# Side-chain swaps in an antibody Fv against a HypC/HybG/HupF chaperone

The target is a HypC/HybG/HupF family hydrogenase formation chaperone from Pseudomonadota.

Target sequence: MCLGVPMKIVSLHGERAFAEALGVRREIGLSLLPQPWPDPGDYVMVHVGYAIERVDATLAEESHTLWQAMEAGRDA

Starting Fv, numbered sequentially along each chain: VH: QVQLVQSGAEVKKPGASVKVSCKASGYTEEYYLIHWVRQAPGQGLEWMGRIVVVFDRKKYAPRLQDRVTMTRDTSTSTVYMELSSLRSEDTAVYYCARETLEHSLYWGQGTTVTVSS VL: DVVMTQSPLSLPVTLGQPASISCKSSQSVQFGEFFNYVNWFQQRPGQSPRRLIYEASNRDSGVPDRFSGSGSGTDFTLKISRVEAEDVGVYYCMQDLQMPLTFGQGTRLEIK

Predicted structure:
Amino acid sequence: MCLGVPMKIVSLHGERAFAEALGVRREIGLSLLPQPWPDPGDYVMVHVGYAIERVDATLAEESHTLWQAMEAGRDA
Amino acid sequence: QVQLVQSGAEVKKPGASVKVSCKASGYTEEYYLIHWVRQAPGQGLEWMGRIVVVFDRKKYAPRLQDRVTMTRDTSTSTVYMELSSLRSEDTAVYYCARETLEHSLYWGQGTTVTVSS
Amino acid sequence: DVVMTQSPLSLPVTLGQPASISCKSSQSVQFGEFFNYVNWFQQRPGQSPRRLIYEASNRDSGVPDRFSGSGSGTDFTLKISRVEAEDVGVYYCMQDLQMPLTFGQGTRLEIK
Repeated sequence: MCLGVPMKIVSLHGERAFAEALGVRREIGLSLLPQPWPDPGDYVMVHVGYAIERVDATLAEESHTLWQAMEAGRDA
Repeated sequence: QVQLVQSGAEVKKPGASVKVSCKASGYTEEYYLIHWVRQAPGQGLEWMGRIVVVFDRKKYAPRLQDRVTMTRDTSTSTVYMELSSLRSEDTAVYYCARETLEHSLYWGQGTTVTVSS
Repeated sequence: DVVMTQSPLSLPVTLGQPASISCKSSQSVQFGEFFNYVNWFQQRPGQSPRRLIYEASNRDSGVPDRFSGSGSGTDFTLKISRVEAEDVGVYYCMQDLQMPLTFGQGTRLEIK
């Protein structure tokens, strides 16, 4: 199982959304999620350009902090 | 290299149900969707619904939602579409189509369903 | 439901000449500035449909480069730069931004 990247929903329409994480905004698909769709501000786990699961904000923010620490160490 | 093989042709009377199978063979990814699309004789294509197979999450076209059911059997890599309360206008070729997250789309060979009195 | 309207519905073409098929949606199928959720399918006689184009302009794997898609918002076009005998069939546009997914009524391409 591949861990995805938690991303915050910025806007959405139909089967698509813009989501952001780690300074990057990108278009993702929502078709793998059950209804109802998430709202702007909610977090989702993204795998290969699709939201696969909802995640709570605390877990998402902790995951971003970990990713940022790993990226900073890699660049240093 | 994925092949989708559908069950054989069916002849049904009005009011009956039909259940069409779509079996994937070859390598299959964990995350994929199966769509069902039908085509009445001499007519265009109509989307019926989809199932997100790994999660068993379904979405049906509103026009059909009270008559269509999609199910899966993960042990045999098979998806089923069942249409109930058949009418003559349900006479069509029924296709399954497999969509992956990486923009692959493969179609089954189609299953002819004839509804006649 | 988003209605997809194709024109022409019948398209006779001379071999080697270009062909162009229009598809108009009843509401925008554009998301953001750059994403347009229109697909084009080809159905040869007696065969299952085959996707040619996804997201308005991306050719699917194995599709010859004589096929191209363009358009945005509500107006979309499929072009075949030089029609070959194997291109005979019915062509459908389809939108996949809004549920339910909806197809155009089809364009029958014939060699005259």

Every structure and outcome here comes from computation, and none from a binding experiment.

## VH Arg57Val

Q: In CDR-H2, Arg57 hydrogen-bonds to the backbone of target Leu32 and Ile52 and rests against Pro34. What happens with a short, branched valine?

A: The variant ranks about the same, so the starting design remains the template, the best design so far. Valine keeps the Pro34 contact, and VH Phe55 now meets target Leu32, which may offset the lost hydrogen bonds.

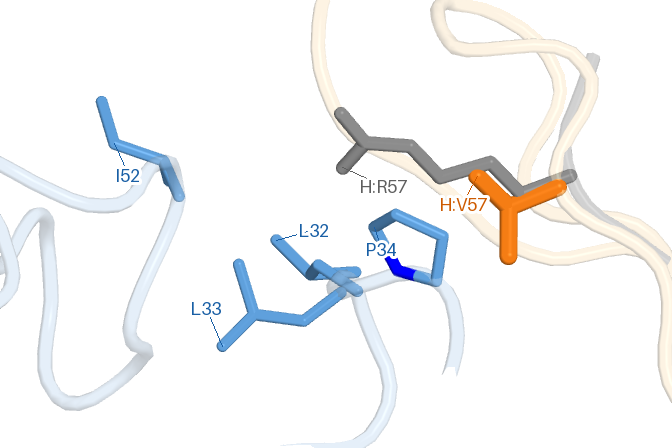
VH Arg57Val, with the old side chain gray, the new one orange, and target Leu32, Pro34 and Ile52 blue. Each close-up shows one of several predicted models, with close polar atoms joined by dashes; only those that persist from model to model count as bonds in the text.

## VH Tyr31Ile

Q: Tyr31 of CDR-H1 lies against target His47 and Ile52, both in strands. How does isoleucine compare?

A: It ranks higher and becomes the template. Ile31 only grazes target Leu32, His47 and Ile52, while VH Arg50 gains a hydrogen bond to the backbone of target Ser31. A smaller side chain may let VH settle more comfortably, though the contacts offer no firm explanation.

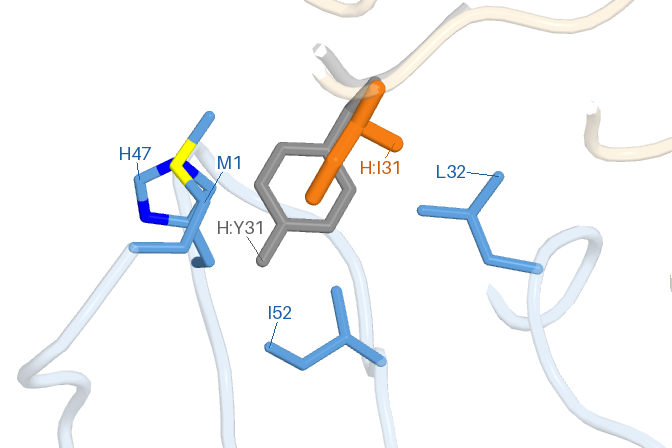
VH Tyr31Ile beside target Leu32, His47 and Ile52.

## VH Arg57Tyr

Q: Tyrosine can also donate a hydrogen bond. What if it replaces Arg57, which bonds to the backbone of target Leu32 and Ile52?

A: This variant is expected to be a far weaker binder and is set aside. The ring lies along target Leu32, Leu33 and Pro34 without those bonds, and VH Arg50 loses its bond to target Ser31. Bulk without arginine's polar tip probably fits this loop poorly.

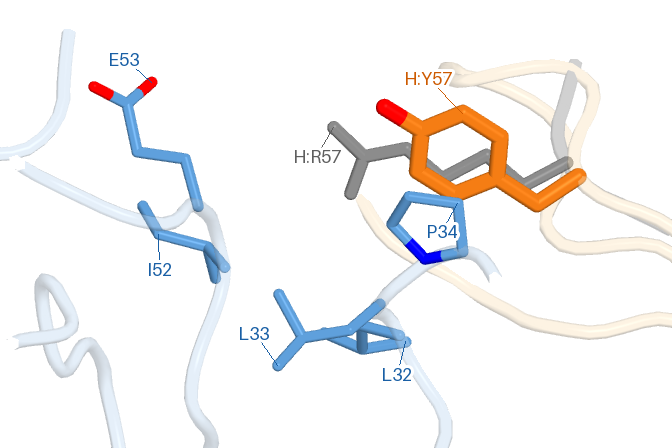
VH Arg57Tyr near target Leu32, Leu33 and Pro34.

## VH Val52Ala

Q: Val52 in CDR-H2 makes a hydrophobic contact with target Leu32. What does trimming it to alanine do?

A: The design ranks lower, and valine stays. Alanine hardly reaches Leu32, and the bond from VH Arg50 to target Ser31 disappears. Valine's methyl groups likely help bury the target's leucine.

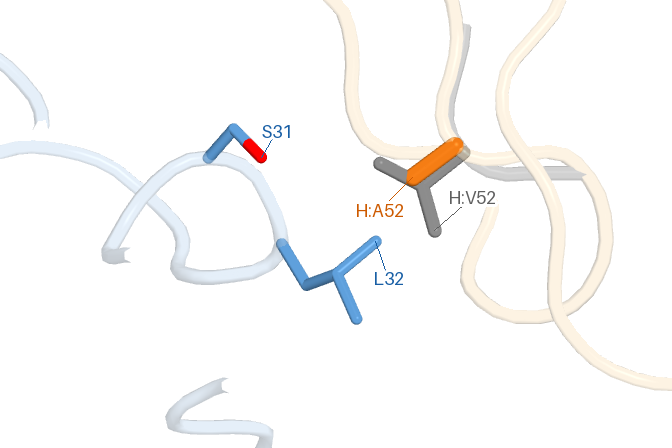
VH Val52Ala with target Ser31 and Leu32.

## VH Arg50Asn + VH Arg57Glu

Q: Arg50 of CDR-H2 forms a salt bridge with target Glu15 and bonds to Ser31, while VH Arg57 holds the target backbone at Leu32 and Ile52. How do an amide and an acid fare in their places?

A: They rank far lower and are dropped. The prediction finds no reliable binding pose. Losing both positive charges and adding a negative one near an acidic target residue is a plausible cause, but the swaps cannot be judged separately.

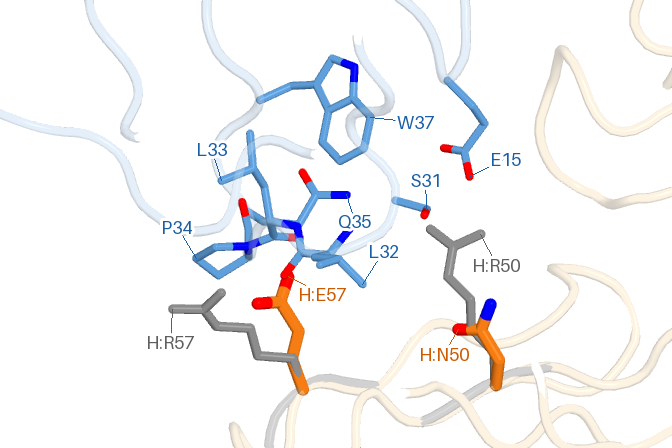
VH Arg50Asn + VH Arg57Glu laid onto the template's pose, near target Glu15, Ser31, Leu32 and Pro34.

## VL Tyr37Gln

Q: In CDR-L1, Tyr37 leans on target Arg16 and hydrogen-bonds to Glu27. What follows from a swap to the polar, flexible glutamine?

A: A far weaker binder is predicted, so the template keeps tyrosine. The pose is too uncertain to read contacts from. Glutamine can form hydrogen bonds, but presumably cannot replace a rigid ring that both covers Arg16 and positions a hydroxyl.

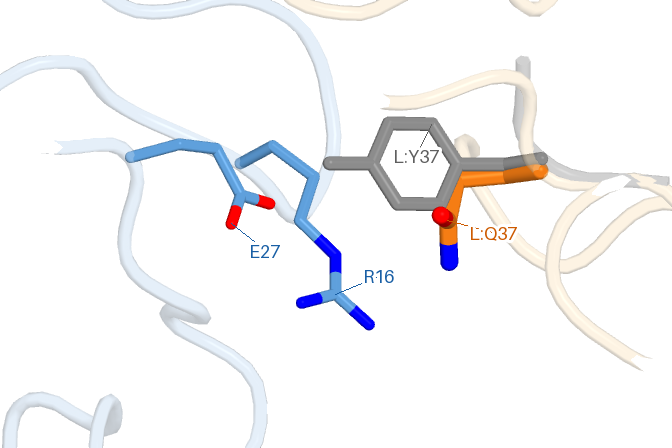
VL Tyr37Gln laid onto the template's pose, with target Arg16 and Glu27.

## VL Tyr37Pro

Q: What about proline in place of the same tyrosine, the partner of target Arg16 and Glu27?

A: Proline also ranks far lower and is discarded, again without a dependable pose. It offers neither an aromatic face nor a hydroxyl, and it may also distort the local backbone.

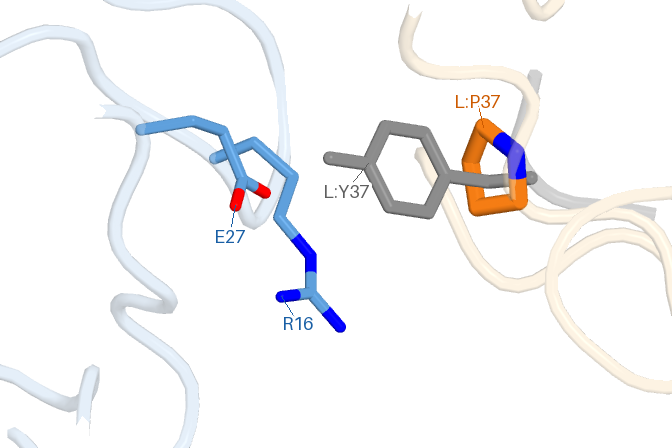
VL Tyr37Pro laid onto the template's pose, with target Arg16 and Glu27.

## VL Phe31Leu

Q: Phe31 of CDR-L1 nestles among target Leu12, His13, Arg16, Ala17, Phe18 and Glu27. How does leucine, another hydrophobic residue, do here?

A: It ranks lower, leaving the template unchanged. Leucine reaches only His13, Arg16 and Phe18. VL Phe35 also parts from target Phe18, and VL Gln98 loses its bond to target His13. A broad, flat ring seems to cover this patch better.

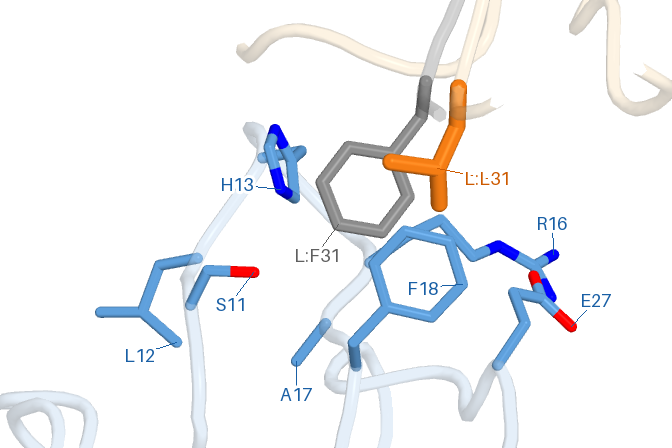
VL Phe31Leu among target His13, Arg16, Phe18 and Glu27.

## VH Arg57Leu

Q: Arg57 touches target Pro34 and bonds to the backbone of Leu32 and Ile52. Where does a leucine at this position rank?

A: It falls far below the template, which keeps arginine. Leucine contacts target Leu32, Leu33 and Pro34, but VH Phe55 leaves target Ile52 and VH Arg50 loses its bond to target Ser31. Like tyrosine, it may displace its neighbours while supplying no replacement hydrogen bonds.

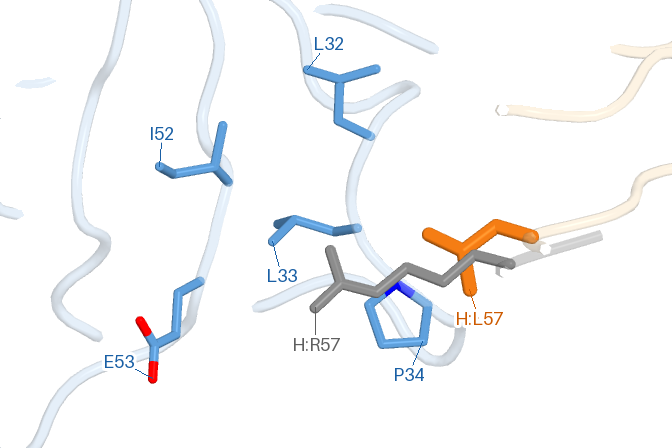
VH Arg57Leu near target Leu32, Leu33, Pro34 and Ile52.

## VH Arg57Met + VL Asp96His

Q: VH Arg57 bonds to the target backbone, whereas Asp96 in CDR-L3 only brushes target Glu15. What comes of methionine and histidine together?

A: The pair is expected to give a far weaker binder and is not kept. No trustworthy pose emerges. Methionine cannot reproduce arginine's hydrogen bonds, but this variant alone cannot assign the blame.

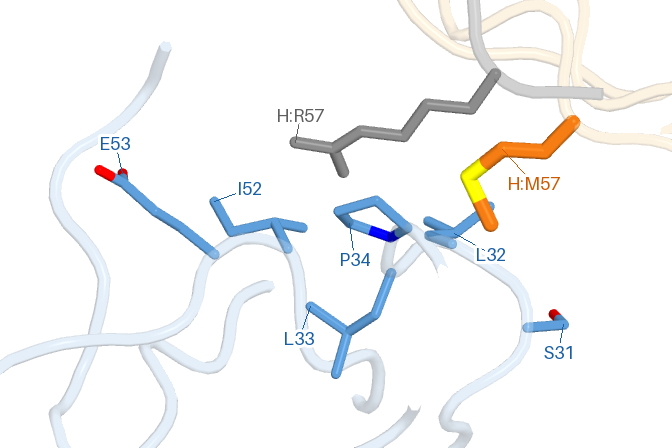
VH Arg57Met with target Leu32, Pro34 and Ile52.

## VH Arg57Thr + VL Phe35Arg

Q: Phe35 of CDR-L1 sits against target Phe18 and Glu27. What if it becomes arginine while the backbone-binding VH Arg57 becomes threonine?

A: The ranking is essentially level, and the template stands. Thr57 keeps target Pro34 and VH Phe55 gains target Leu32, as with valine, suggesting that small beta-branched residues fit here. VL Arg35 touches target Glu27 but lies near the like-charged Arg16. VL Tyr37 gains a bond to that arginine, while VL Phe31 loses target Leu12. These effects may cancel.

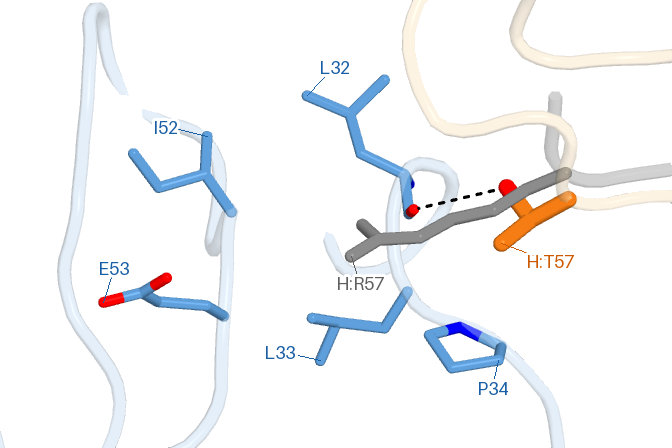
VH Arg57Thr beside target Leu32, Pro34 and Ile52.

## VH Arg57Met

Q: What does methionine do on its own in place of Arg57, the backbone partner of target Leu32 and Ile52?

A: It ranks far lower and is rejected, with no convincing pose. A long side chain lacking hydrogen-bond donors appears unsuited here. This swap is enough to account for the earlier drop alongside VL Asp96His, whose own effect remains unknown.

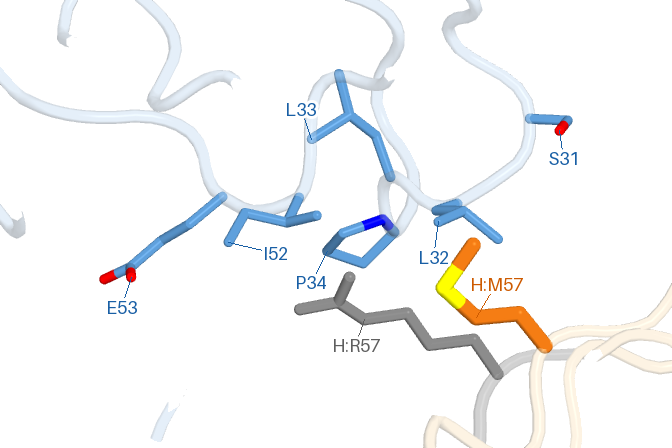
VH Arg57Met near target Leu32, Pro34, Ile52 and Glu53.

## VL Phe35Thr + VL Gln98Tyr

Q: Phe35 contacts target Phe18 and Glu27, and Gln98 in CDR-L3 hydrogen-bonds to target His13. What results from removing a ring at the first site and adding one at the second?

A: The variant is expected to be a stronger binder, and both swaps enter the template. Thr35 just skims target Glu27, and VL Tyr98 rests on target Gly14. VL Tyr37 gains a bond to target Arg16, although VL Phe31 and Leu97 lose touch with target Leu12 and His13, respectively. The new bond may help, but neither swap can be credited alone from this comparison.

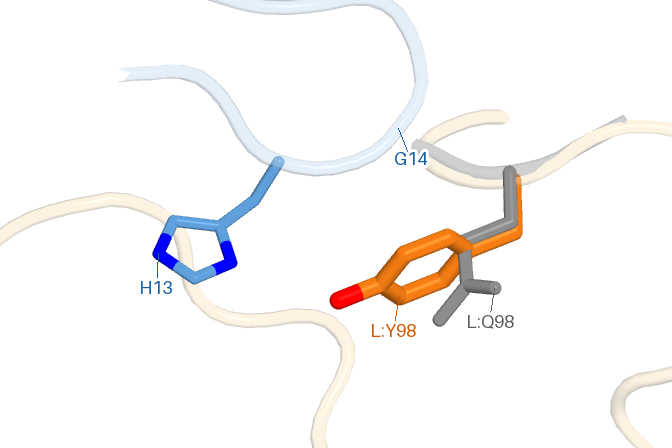
VL Gln98Tyr with target His13 and Gly14.

## VH Arg50Lys + VL Leu97His

Q: VH Arg50 pairs with target Glu15 and bonds to Ser31. Leu97 of CDR-L3 touches target Arg16 and shares a backbone hydrogen bond with Glu15. How do lysine and histidine compare?

A: Together they rank far lower, so neither is kept. Lys50 retains the Ser31 bond but loses the salt bridge, and VH Ile31 slips off target Leu32. VL His97 keeps leucine's contacts and adds target Gly14, and both it and VL Tyr98 bond to target His13. The lost salt bridge may outweigh these additions, though the swaps are not separated.

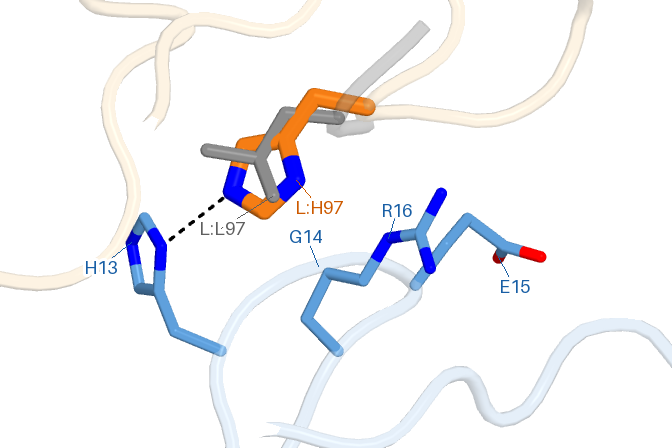
VL Leu97His beside target His13, Gly14, Glu15 and Arg16.

## VL Thr35Ala + VL Tyr37Ala

Q: Thr35 lightly contacts target Glu27, while VL Tyr37 bonds to target Arg16 and Glu27. What happens when both become alanine?

A: The prediction is for a far weaker binder, and the template holds. The alanines make only glancing contacts, and a new salt bridge from VL Glu55 to target Arg16 does not compensate. Given the glutamine and proline results, losing Tyr37 is the likelier cause.

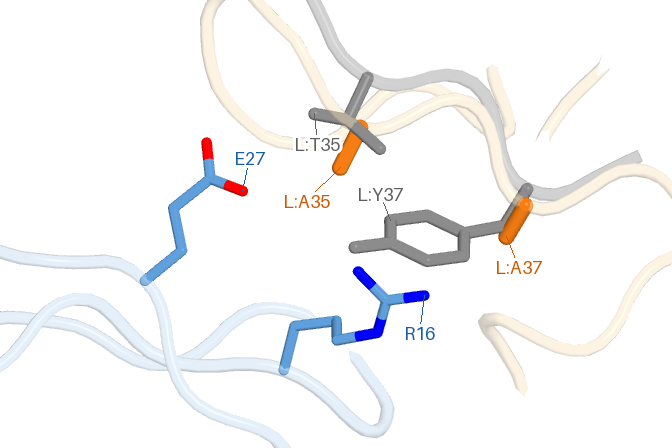
VL Thr35Ala + VL Tyr37Ala with target Arg16 and Glu27.

## VL Leu101His

Q: Leu101 in CDR-L3 has no consistent contact with the target. What does histidine do there?

A: This variant ranks higher and takes over as the template. His101 hydrogen-bonds to target Glu15, the salt-bridge partner of VH Arg50. A carboxylate within an interface generally benefits from nearby donors, which probably explains the gain.

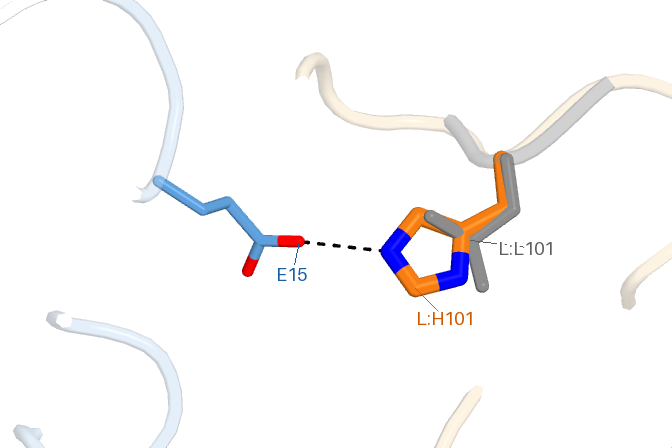
VL Leu101His and target Glu15.

## VL Met99Ala

Q: Met99 of CDR-L3 lies against target Glu15. What is the effect of shortening it to alanine?

A: The ranking hardly moves, and methionine stays. Alanine has little contact with Glu15, so that packing seems dispensable. VH Arg50 also loses its bond to target Ser31, suggesting that this bond alone does not explain the earlier rises and falls.

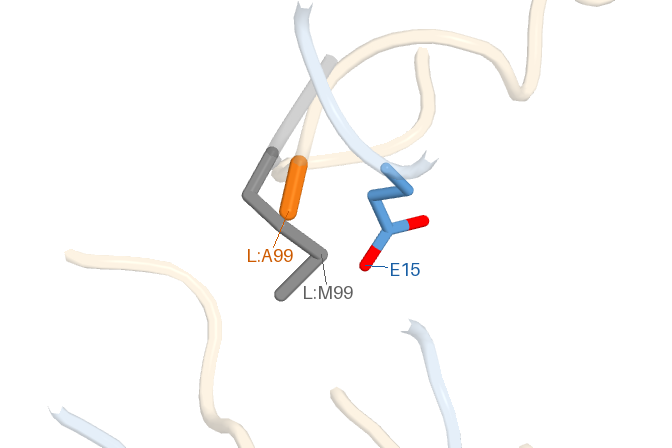
VL Met99Ala next to target Glu15.

## VL Tyr98Gln

Q: Tyr98 rests on target Gly14. What if it reverts to the starting glutamine?

A: The two rank about equally, so the template retains tyrosine. Gln98 bonds to target His13 again, and VL Leu97 regains contact with that histidine. This points to VL Phe35Thr as the likelier source of the earlier paired gain, although VL His101 has since changed the background.

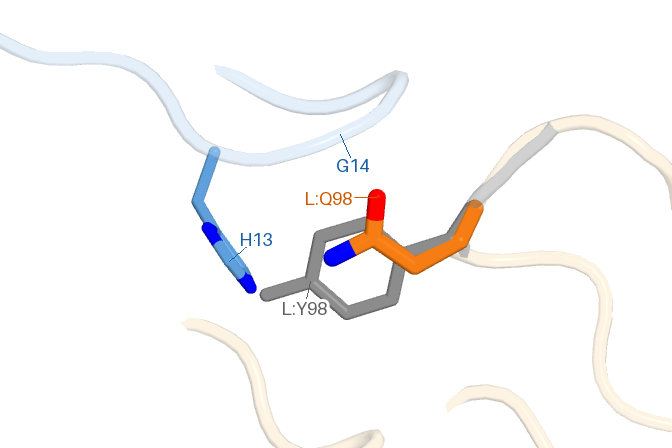
VL Tyr98Gln with target His13 and Gly14.

## The final design

The best design carries VH Tyr31Ile + VL Phe35Thr + VL Gln98Tyr + VL Leu101His. It ranks far higher than the start, and its interface is predicted with confidence. In this model, VL Thr35 hydrogen-bonds to target Glu27, VH Arg57 adds a salt bridge with target Glu53, and VH Lys59 touches target Gln35.

Final sequence: VH: QVQLVQSGAEVKKPGASVKVSCKASGYTEEIYLIHWVRQAPGQGLEWMGRIVVVFDRKKYAPRLQDRVTMTRDTSTSTVYMELSSLRSEDTAVYYCARETLEHSLYWGQGTTVTVSS VL: DVVMTQSPLSLPVTLGQPASISCKSSQSVQFGEFTNYVNWFQQRPGQSPRRLIYEASNRDSGVPDRFSGSGSGTDFTLKISRVEAEDVGVYYCMQDLYMPHTFGQGTRLEIK

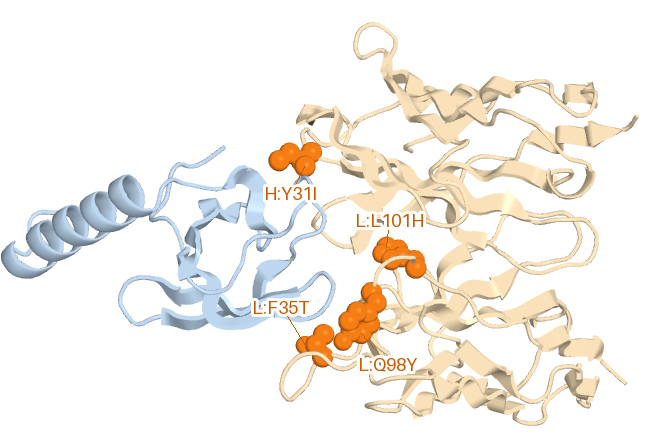
The final complex, with the target pale blue, the binder pale orange, and side chains that differ from the start as orange spheres.

## What this target wants from a binder

The predictions favor hydrophobic cover for target Leu32, supplied by VH Ile31, Leu33, Val52 and Leu101, with VH Phe55 against target Ile52. Isoleucine outranks tyrosine at VH 31, while alanine appears too small at VH 52. At VH 57, arginine bonds to the target backbone, and small beta-branched residues seem tolerated. Tyrosine, leucine and methionine are best avoided there.

Around target Glu15, they favor arginine at VH 50 and a hydrogen-bonding histidine at VL 101, alongside the backbone bond from VL Leu97. Both variants that replace VH Arg50 rank far lower, though each carries another swap.

On the strands bearing target Arg16, Phe18 and Glu27, they favor phenylalanine at VL 31, tyrosine at VL 37 and probably a small polar threonine at VL 35. VL 98 and 99 allow some freedom, but giving up the ring at VL 31, and especially at VL 37, is expected to weaken binding.